The target is a DUF222 domain-containing protein from Pseudomonadota.

Target sequence: MTEKDQTPPDPLEQMLLRSDALHERLNELLDDVEFDGSARGEAALGMCVVAMEHGTALRALMALGLPTSAVSLIRLQFEALTRSMWLIYAASDVAIDKLSAPLTLEAEQAAKNLPSAKEMIEQIGKRVGQSVPAAAHLMLTQFKDVSWNAMNSFVHGGIHPLRRSADGFPVHLALQVLRNSNGLSTMTGMTMAVLTGDESIVQPMSKIQPAFADCLPDLLKPSKPGRP

Starting binder, an 86-residue minibinder: LSYNPDDDKDMEGVEEVFQEYFEKYKKGIEDVLENGDLDNVEDAEELLDLILKLFSVVLIFMWQFFIYAYKKGDKEAKAEFFTADQ

Co-folded model of the target and the binder:
């Protein structure tokens, strides 16, 4: 039996299947790889793992029909990726040493005193032209300058009417959330691949985007007119 | 993603397209926050839609710039990304 009932596939179900295939490929490329054993590399890898965990949780919540909770994880996934880049490119050796210490009160206090996302982006910017591509810093800065208030307003206000809507969470927004989370996971996978220092890992990782474009971010113009 | 990073002219065009989409979504977000009502479901949907599109623009163009840098073969810049401090 090829396809049952000839019913068109549910777009959310299809997006989840493609998202799972993307993550299976990412895991396959990173299976049994060796990472730099430096304290800096291990700290950055730890944040990459956190970013991947948030992406896995987001997909699980979408599959369970809990899209409102899933949306909230997108910011956490972005922040984890941003922190991994800060650890690679900007964090001082002293900060790395404190974060790598055995679990003590001092290590816990150091983790509580990590820079804000704004401060991390600013610190990354001080490295532009040497170890950080200027375009990446520009995009992170512009994104932070515009989006911070918008996401906070949505999380503290706008999320509630979407949760209570009689028509349910809009499918086209759930698809966009998944595409964006997949994009963050792919950037995280590339970060992990570059942390291996192994071209045989980086090369196939660079081909993920064209192979999975159907479930990755897409350039879309605003789709709805303003309200009457 | 949608652009070919192998062409230097494509990278100049990429930056212009980024600015066009970014400014459009930025203005839309600012309008909803200033003039909208986030207790209204349609305004909340619009805000989330614009935020997600802004995210998409940033992710697409960050990937384009990483691939561009990788393909141009600046091995010393890439090694600095991941060498331990000596």
């Amino acid at each position: 039996m090829t396809e049952k009932d000839q019913t068109p596939p549910d777009p959310l179900e299809q997006m989840l299947l493609r998202s799972d295939a993307l993550h299976e490929r990412l895991n396959e490329l990173l299976d049994d790889v060796e990472f730099d054993g430096s304290a800096r590399g291990e700290a950055a890898l730890g944040m990459c793992v956190v970013a991947m965990e948030h992406g896995t949780a987001l997909r699980a919540l979408m599959a369970l029909g809990l899209p409102t909770s899933a949306v909230s994880l997108i910011r956490l996934q972005f922040e984890a990726l941003t922190r991994s880049m800060w650890l690679i490119y900007a964090a001082s050796d002293v900060a790395i040493d404190k974060l790598s210490a055995p679990l003590t009160l001092e290590a816990e206090q150091a983790a509580k005193n990590l820079p804000s996302a704004k401060e991390m982006i600013e610190q990354i910017g001080k490295r532009v032209g040497q170890s950080v591509p200027a375009a990446a810093h520009l995009m992170l800065t512009q994104f932070k300058d515009v989006s911070w208030n918008a996401m906070n307003s949505f999380v503290h206000g706008g999320i509630h009417p979407l949760r209570r809507s009689a028509d349910g969470f809009p499918v086209h927004l759930a698809l966009q959330v998944l595409r964006n989370s997949n994009g963050l996971s792919t950037m995280t996978g590339m970060t992990m691949a570059v942390l291996t220092g192994d071209e045989s890992i980086v090369q196939p990782m660079s081909k993920i985007q064209p192979a999975f474009a159907d479930c990755l971010p897409d350039l879309l113009k605003p789709s709805k007119p303003g309200r009457p | 993603l949608s652009y070919n990073p192998d062409d230097d002219k494509d990278m100049e065009g990429v930056e212009e397209v980024f600015q066009e989409y970014f400014e459009k979504y930025k203005k839309g977000i600012e309008d909803v926050l200033e003039n909208g009502d986030l207790d209204n479901v349609e305004d909340a949907e619009e805000l989330l839609d614009l935020i997600l599109k802004l995210f998409s623009v940033v992710l697409i163009f960050m990937w384009q710039f990483f691939i561009y840098a990788y393909k141009k073969g600046d091995k010393e810049a890439k090694a600095e990304f991941f060498t331990a401090d000596q």

Structures and outcomes alike come from comparing computed predictions, and none has been measured.

What effect does I67V have on binding? It leaves predicted binding about the same. I67, in the binder's second helix, rests against target S206, whereas valine, one carbon smaller, finds no lasting partner. The contact appears dispensable, although new ones elsewhere may compensate. The starting binder remains the incumbent, the best design so far and the base for the next edit.

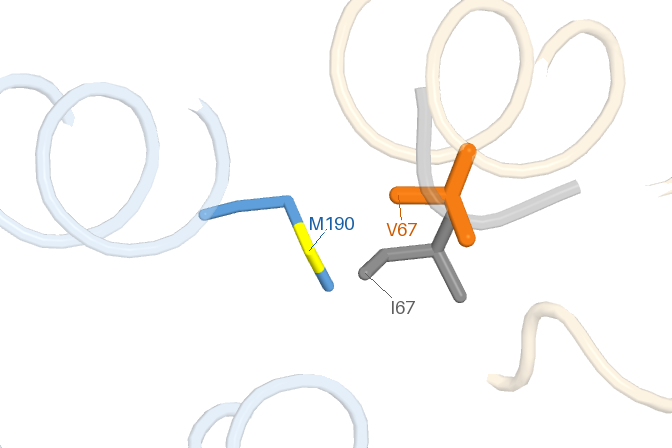
I67V is shown near target M190, with the old side chain gray, the new one orange and target residues blue. Each close-up shows one of several predicted models, with close polar atoms joined by dashes; a bond that most other predictions lack is treated as absent in the text.

If F81L goes into the binder, is the complex more or less stable? It is predicted to be about equally stable. In this pose, neither phenylalanine nor leucine at this third-helix position keeps in contact with the target, so there seems little to gain or lose. The edit is dropped.

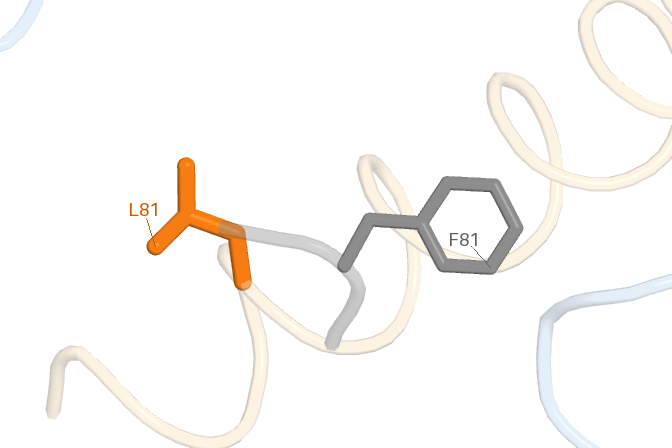
F81L is shown with no target residue close enough to draw.

How does K78I change affinity for the target? It raises predicted affinity greatly. K78, in the third helix, has no lasting target contact, but isoleucine settles against target Y89. A branched hydrocarbon plausibly suits that aromatic ring better than a flexible, charged lysine. The pose also shifts, with binder F18 moving from target M139 to L219, so the benefit may extend beyond one contact. This design becomes the incumbent.

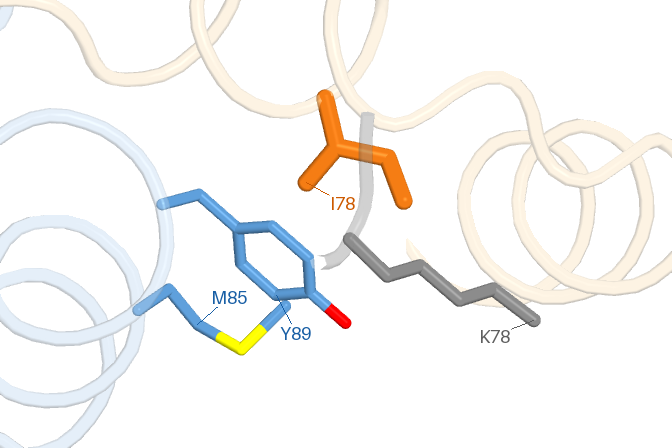
K78I is shown with target M85 and Y89, the old binder laid onto the new pose.

Would K75M with F81N make the binder better? Probably not; the prediction is worse, and both edits are dropped. In the third helix, K75 only grazes target Y89, while methionine reaches target V194. Binder F81 now lies against target A136 and L140, and asparagine gives up both. Losing that hydrophobic contact is a likely cause, but the pose shifts and neither edit is tested alone.

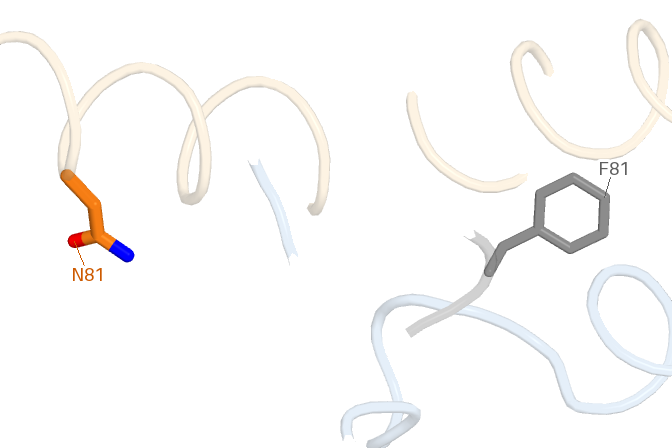
F81N is shown with the old binder laid onto the new pose and no target residue within drawing range.

What does D85L do to binding? It strengthens predicted binding. D85, at the end of the third helix, lies against target R127. Leucine instead nestles among target F78, T82 and L140, a largely nonpolar patch that should favor a hydrocarbon over a carboxylate. Binder F65 and F66 also gain contacts with target V132 and M187, respectively. D85L joins K78I in the incumbent.

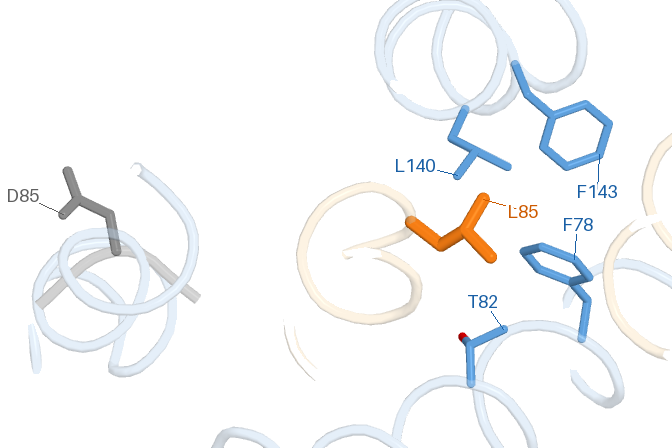
D85L is shown with target F78, T82, L140 and F143.

Is L48G tolerated without loss of affinity? Yes, predicted affinity is about the same. L48, in the second helix, meets target V71, F154, F169 and L173, whereas glycine only brushes F154 and L173. Removing so much side chain would ordinarily be costly. New contacts from binder A44 to target L162 and binder E45 to target H172 may compensate, but they do not fully explain the result. The incumbent keeps L48.

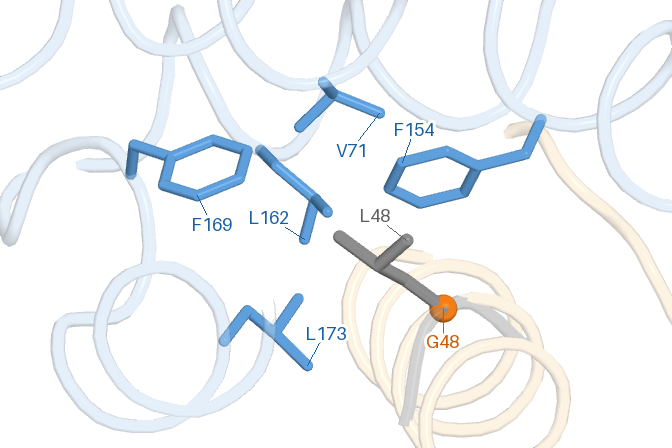
L48G is shown with target V71, F154, L162, F169 and L173.

What effect does Y70L have on binding? Modelled binding is essentially unchanged. Y70, late in the second helix, touches target V194 and V202 and hydrogen-bonds to E199. Leucine cannot form that bond and only skims target Y89, M190 and V194. The tyrosine's contacts therefore seem to add little net benefit, and the incumbent stands.

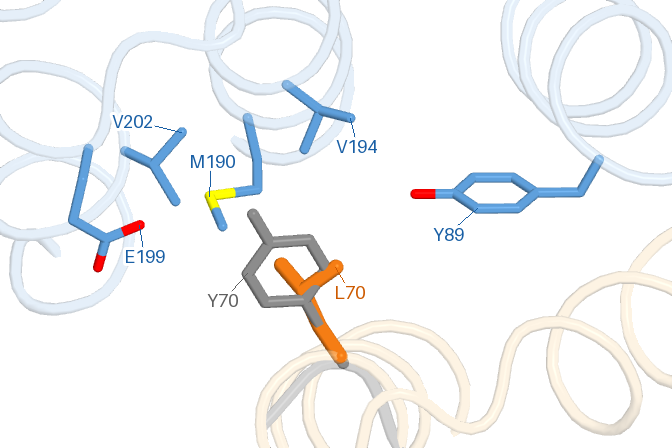
Y70L is shown with target Y89, M190, V194, E199 and V202.

If F22Y and Q86R go in together, is the complex more or less stable? It is computed to be about equally stable. In the first helix, tyrosine keeps F22's contacts with target M139 and F143 and adds hydrogen bonds to their backbone, but loses Q142. At the binder's tip, arginine gives up Q86's hydrogen bonds to target T82, R83 and K144. It lies against target W86 and M120, with its positive charge near that of R83. Gains and losses may cancel, or both may be small. Neither edit is kept.

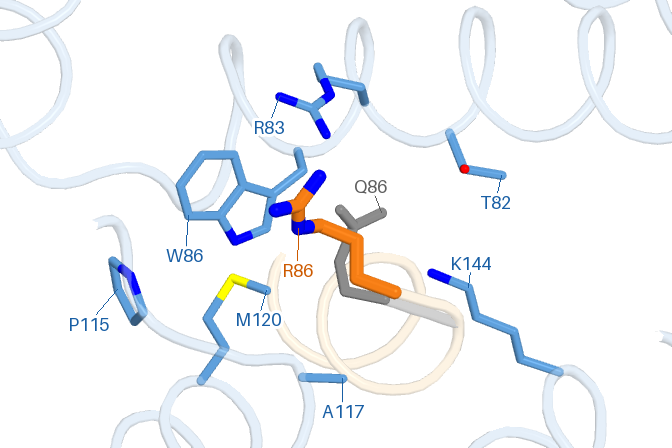
Q86R is shown with target residues including T82, R83, W86, M120 and K144.

How does D31W change affinity for the target? Predicted affinity stays about level. D31, in the first helix, has no lasting partner, while tryptophan reaches target R227 and P228. These residues end the target chain and may be too mobile to reward a large ring. The incumbent keeps D31.

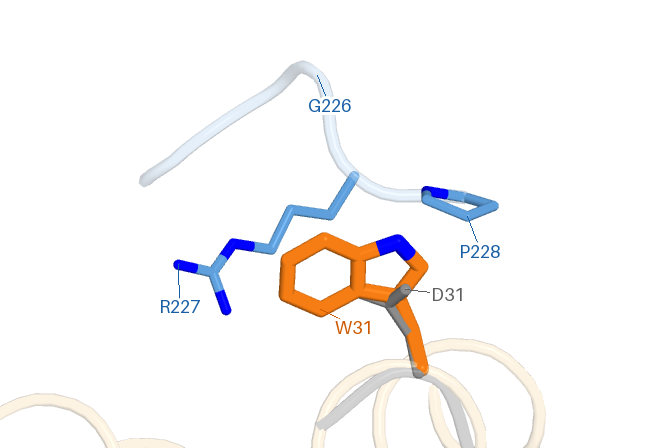
D31W is shown with target G226, R227 and P228.

Would V32A make the binder better? Probably not; the prediction looks unchanged. Neither valine nor alanine at this first-helix position holds on to the target, which is consistent with a smaller side chain making little difference. The edit is not carried forward.

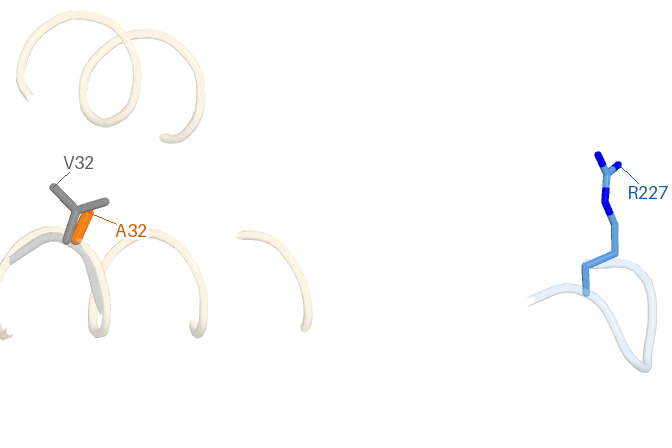
V32A is shown with target R227.

What do E45L and E46Q do to binding? Nothing notable; predicted binding holds steady. In the second helix, leucine retains E45's contacts with target L162 and P170 but loses L173. Glutamine gives up E46's faint contact with target R227, and binder D49 loses its hydrogen bond to target Q176. Neither negative charge appears essential, and the incumbent stays as it is.

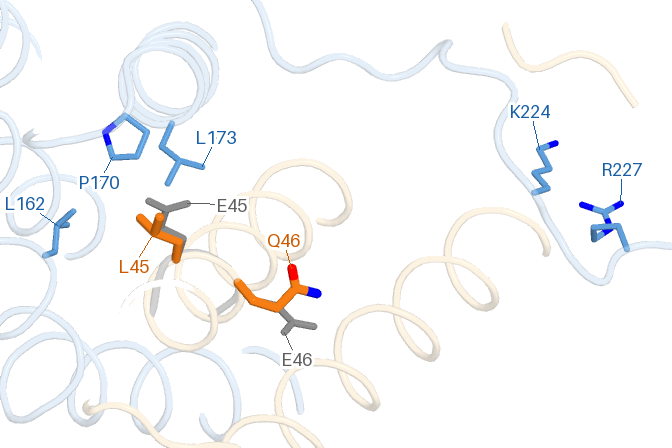
E45L and E46Q are shown with target L162, P170, L173, K224 and R227.

Are D10E and L59I tolerated without loss of affinity? Yes, and predicted affinity even improves. Position 10, in the first helix, has no lasting target contact with either side chain. In the second helix, isoleucine keeps L59's contacts with target F78, N180, L184 and P217 and adds G183, while neighboring binder V58 gains target F78. Branching closer to the backbone may fit this surface better, though the pairing prevents crediting L59I alone. Both edits enter the incumbent.

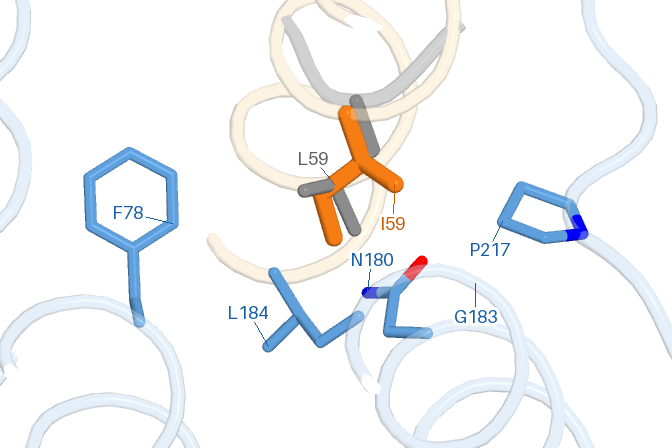
L59I is shown with target F78, N180, G183, L184 and P217.

What effect do F61Y and Y70I have on binding? They leave predicted binding much as it is. In the second helix, tyrosine keeps F61's contacts with target A136 and L140 but loses M139. Isoleucine at 70 forfeits the hydrogen bond to target E199 and only grazes M190 and V194, again suggesting that this bond is optional. Neither edit is adopted.

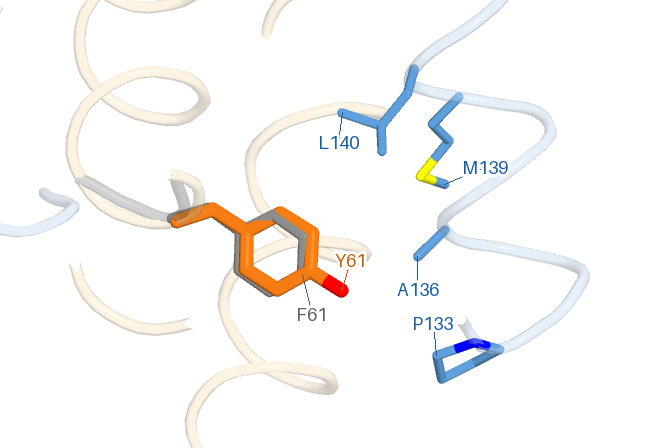
F61Y is shown with target P133, A136, M139 and L140.

If T83Q goes into the binder, is the complex more or less stable? Its expected stability is about the same. T83, in the third helix, just reaches target W86 and A90. The longer glutamine lies against target W86 and hydrogen-bonds to it, but that bond may merely replace one with water. The incumbent keeps T83.

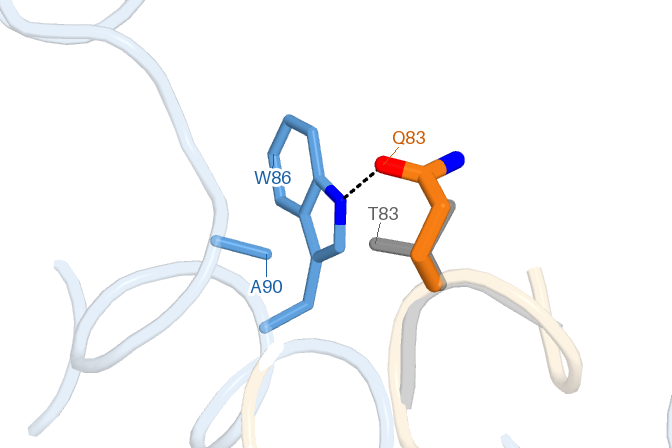
T83Q is shown with target W86 and A90.

How does D74N change affinity for the target? It is predicted to make little difference. In the loop between the binder's second and third helices, aspartate and asparagine both make only glancing contact with target S131. The charge seems unimportant here, and the edit is dropped.

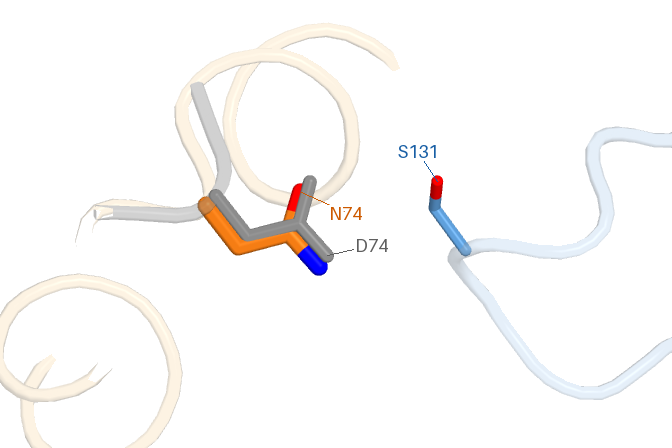
D74N is shown with target S131.

Would L48V make the binder better? Probably not; it looks about the same in the prediction. Valine at this second-helix position keeps target F154 and L173 but no longer reaches V71 or F169. Together with the glycine design, this suggests that leucine's bulk is not required despite its broad contact. The incumbent is unchanged.

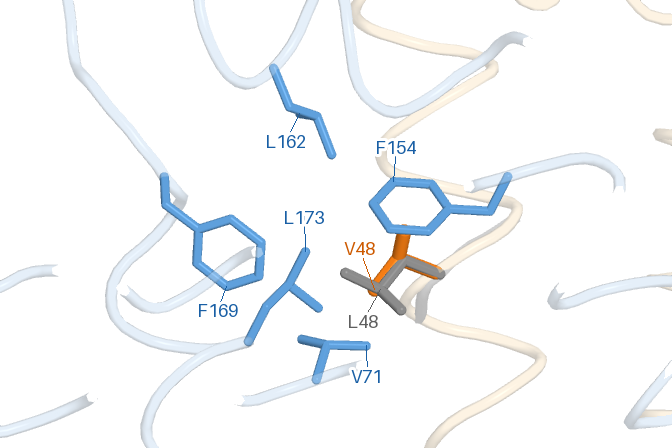
L48V is shown with target V71, F154, L162, F169 and L173.

What do L47R and A84E do to binding? They weaken predicted binding severely. L47, in the second helix, rests on target F154, while arginine only brushes S153, G157 and G158. A84, in the third helix, fits against target H137 and L140, while glutamate makes just faint contact with I121 and K144. Each edit puts a charge where a nonpolar side chain was seated, so either or both could be responsible. Both are rejected.

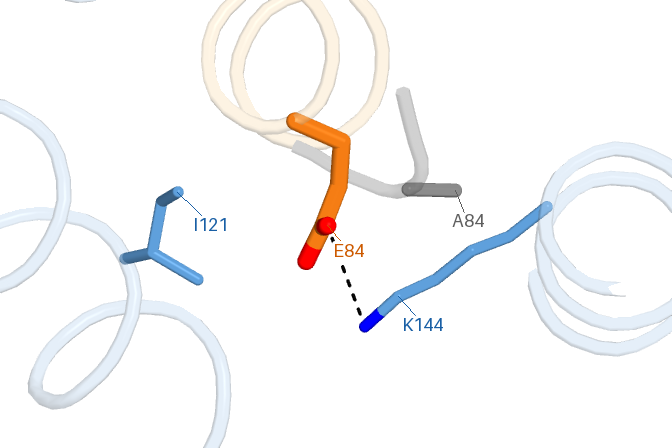
A84E is shown with target I121 and K144, the old binder laid onto the new pose.

The best design overall carries D10E, L59I, K78I and D85L. It ranks far above the starting binder, and its interface is predicted with confidence.

Final sequence: LSYNPDDDKEMEGVEEVFQEYFEKYKKGIEDVLENGDLDNVEDAEELLDLILKLFSVVIIFMWQFFIYAYKKGDKEAIAEFFTALQ

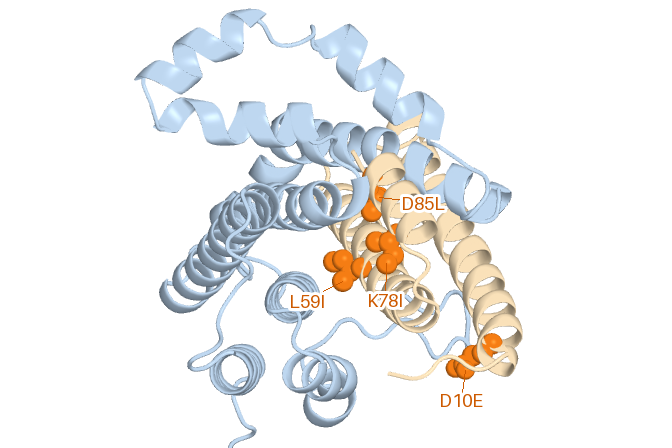
The final complex is shown with the target pale blue, the binder pale orange and the side chains that differ from the start as orange spheres.

The predictions favor a binder that covers this target's nonpolar surfaces with well-fitted hydrophobic side chains. The clearest evidence is in the third helix, where single edits support isoleucine at 78 against target Y89 and leucine at 85 against target F78, T82 and L140. In the second helix, isoleucine at 59 appears to suit the surface around target G183 and L184, although its gain comes together with D10E.

Much of the remaining modelled interface rests on binder I51, L52, L54, F55, V58, M62, W63 and F66, which cover target residues including F78, F143, M151, V177, M187 and M190. These positions are not varied, so the case for keeping them hydrophobic comes from the structure alone. Binder F22 and F61 add aromatic contacts near target M139, and each accepts tyrosine within a paired edit.

The predictions argue for keeping binder 47 and 81 hydrophobic and 84 small and nonpolar. Designs with charged or polar replacements there fare worse, though each carries a second edit. Binder positions 48, 67 and 70 accept smaller side chains, while reaching for the target's tail from 31 or adding a hydrogen bond from 83 brings no clear benefit. What the predictions reward most is replacing a poorly engaged charged residue with a hydrophobic one that reaches a nonpolar patch on the target's helices.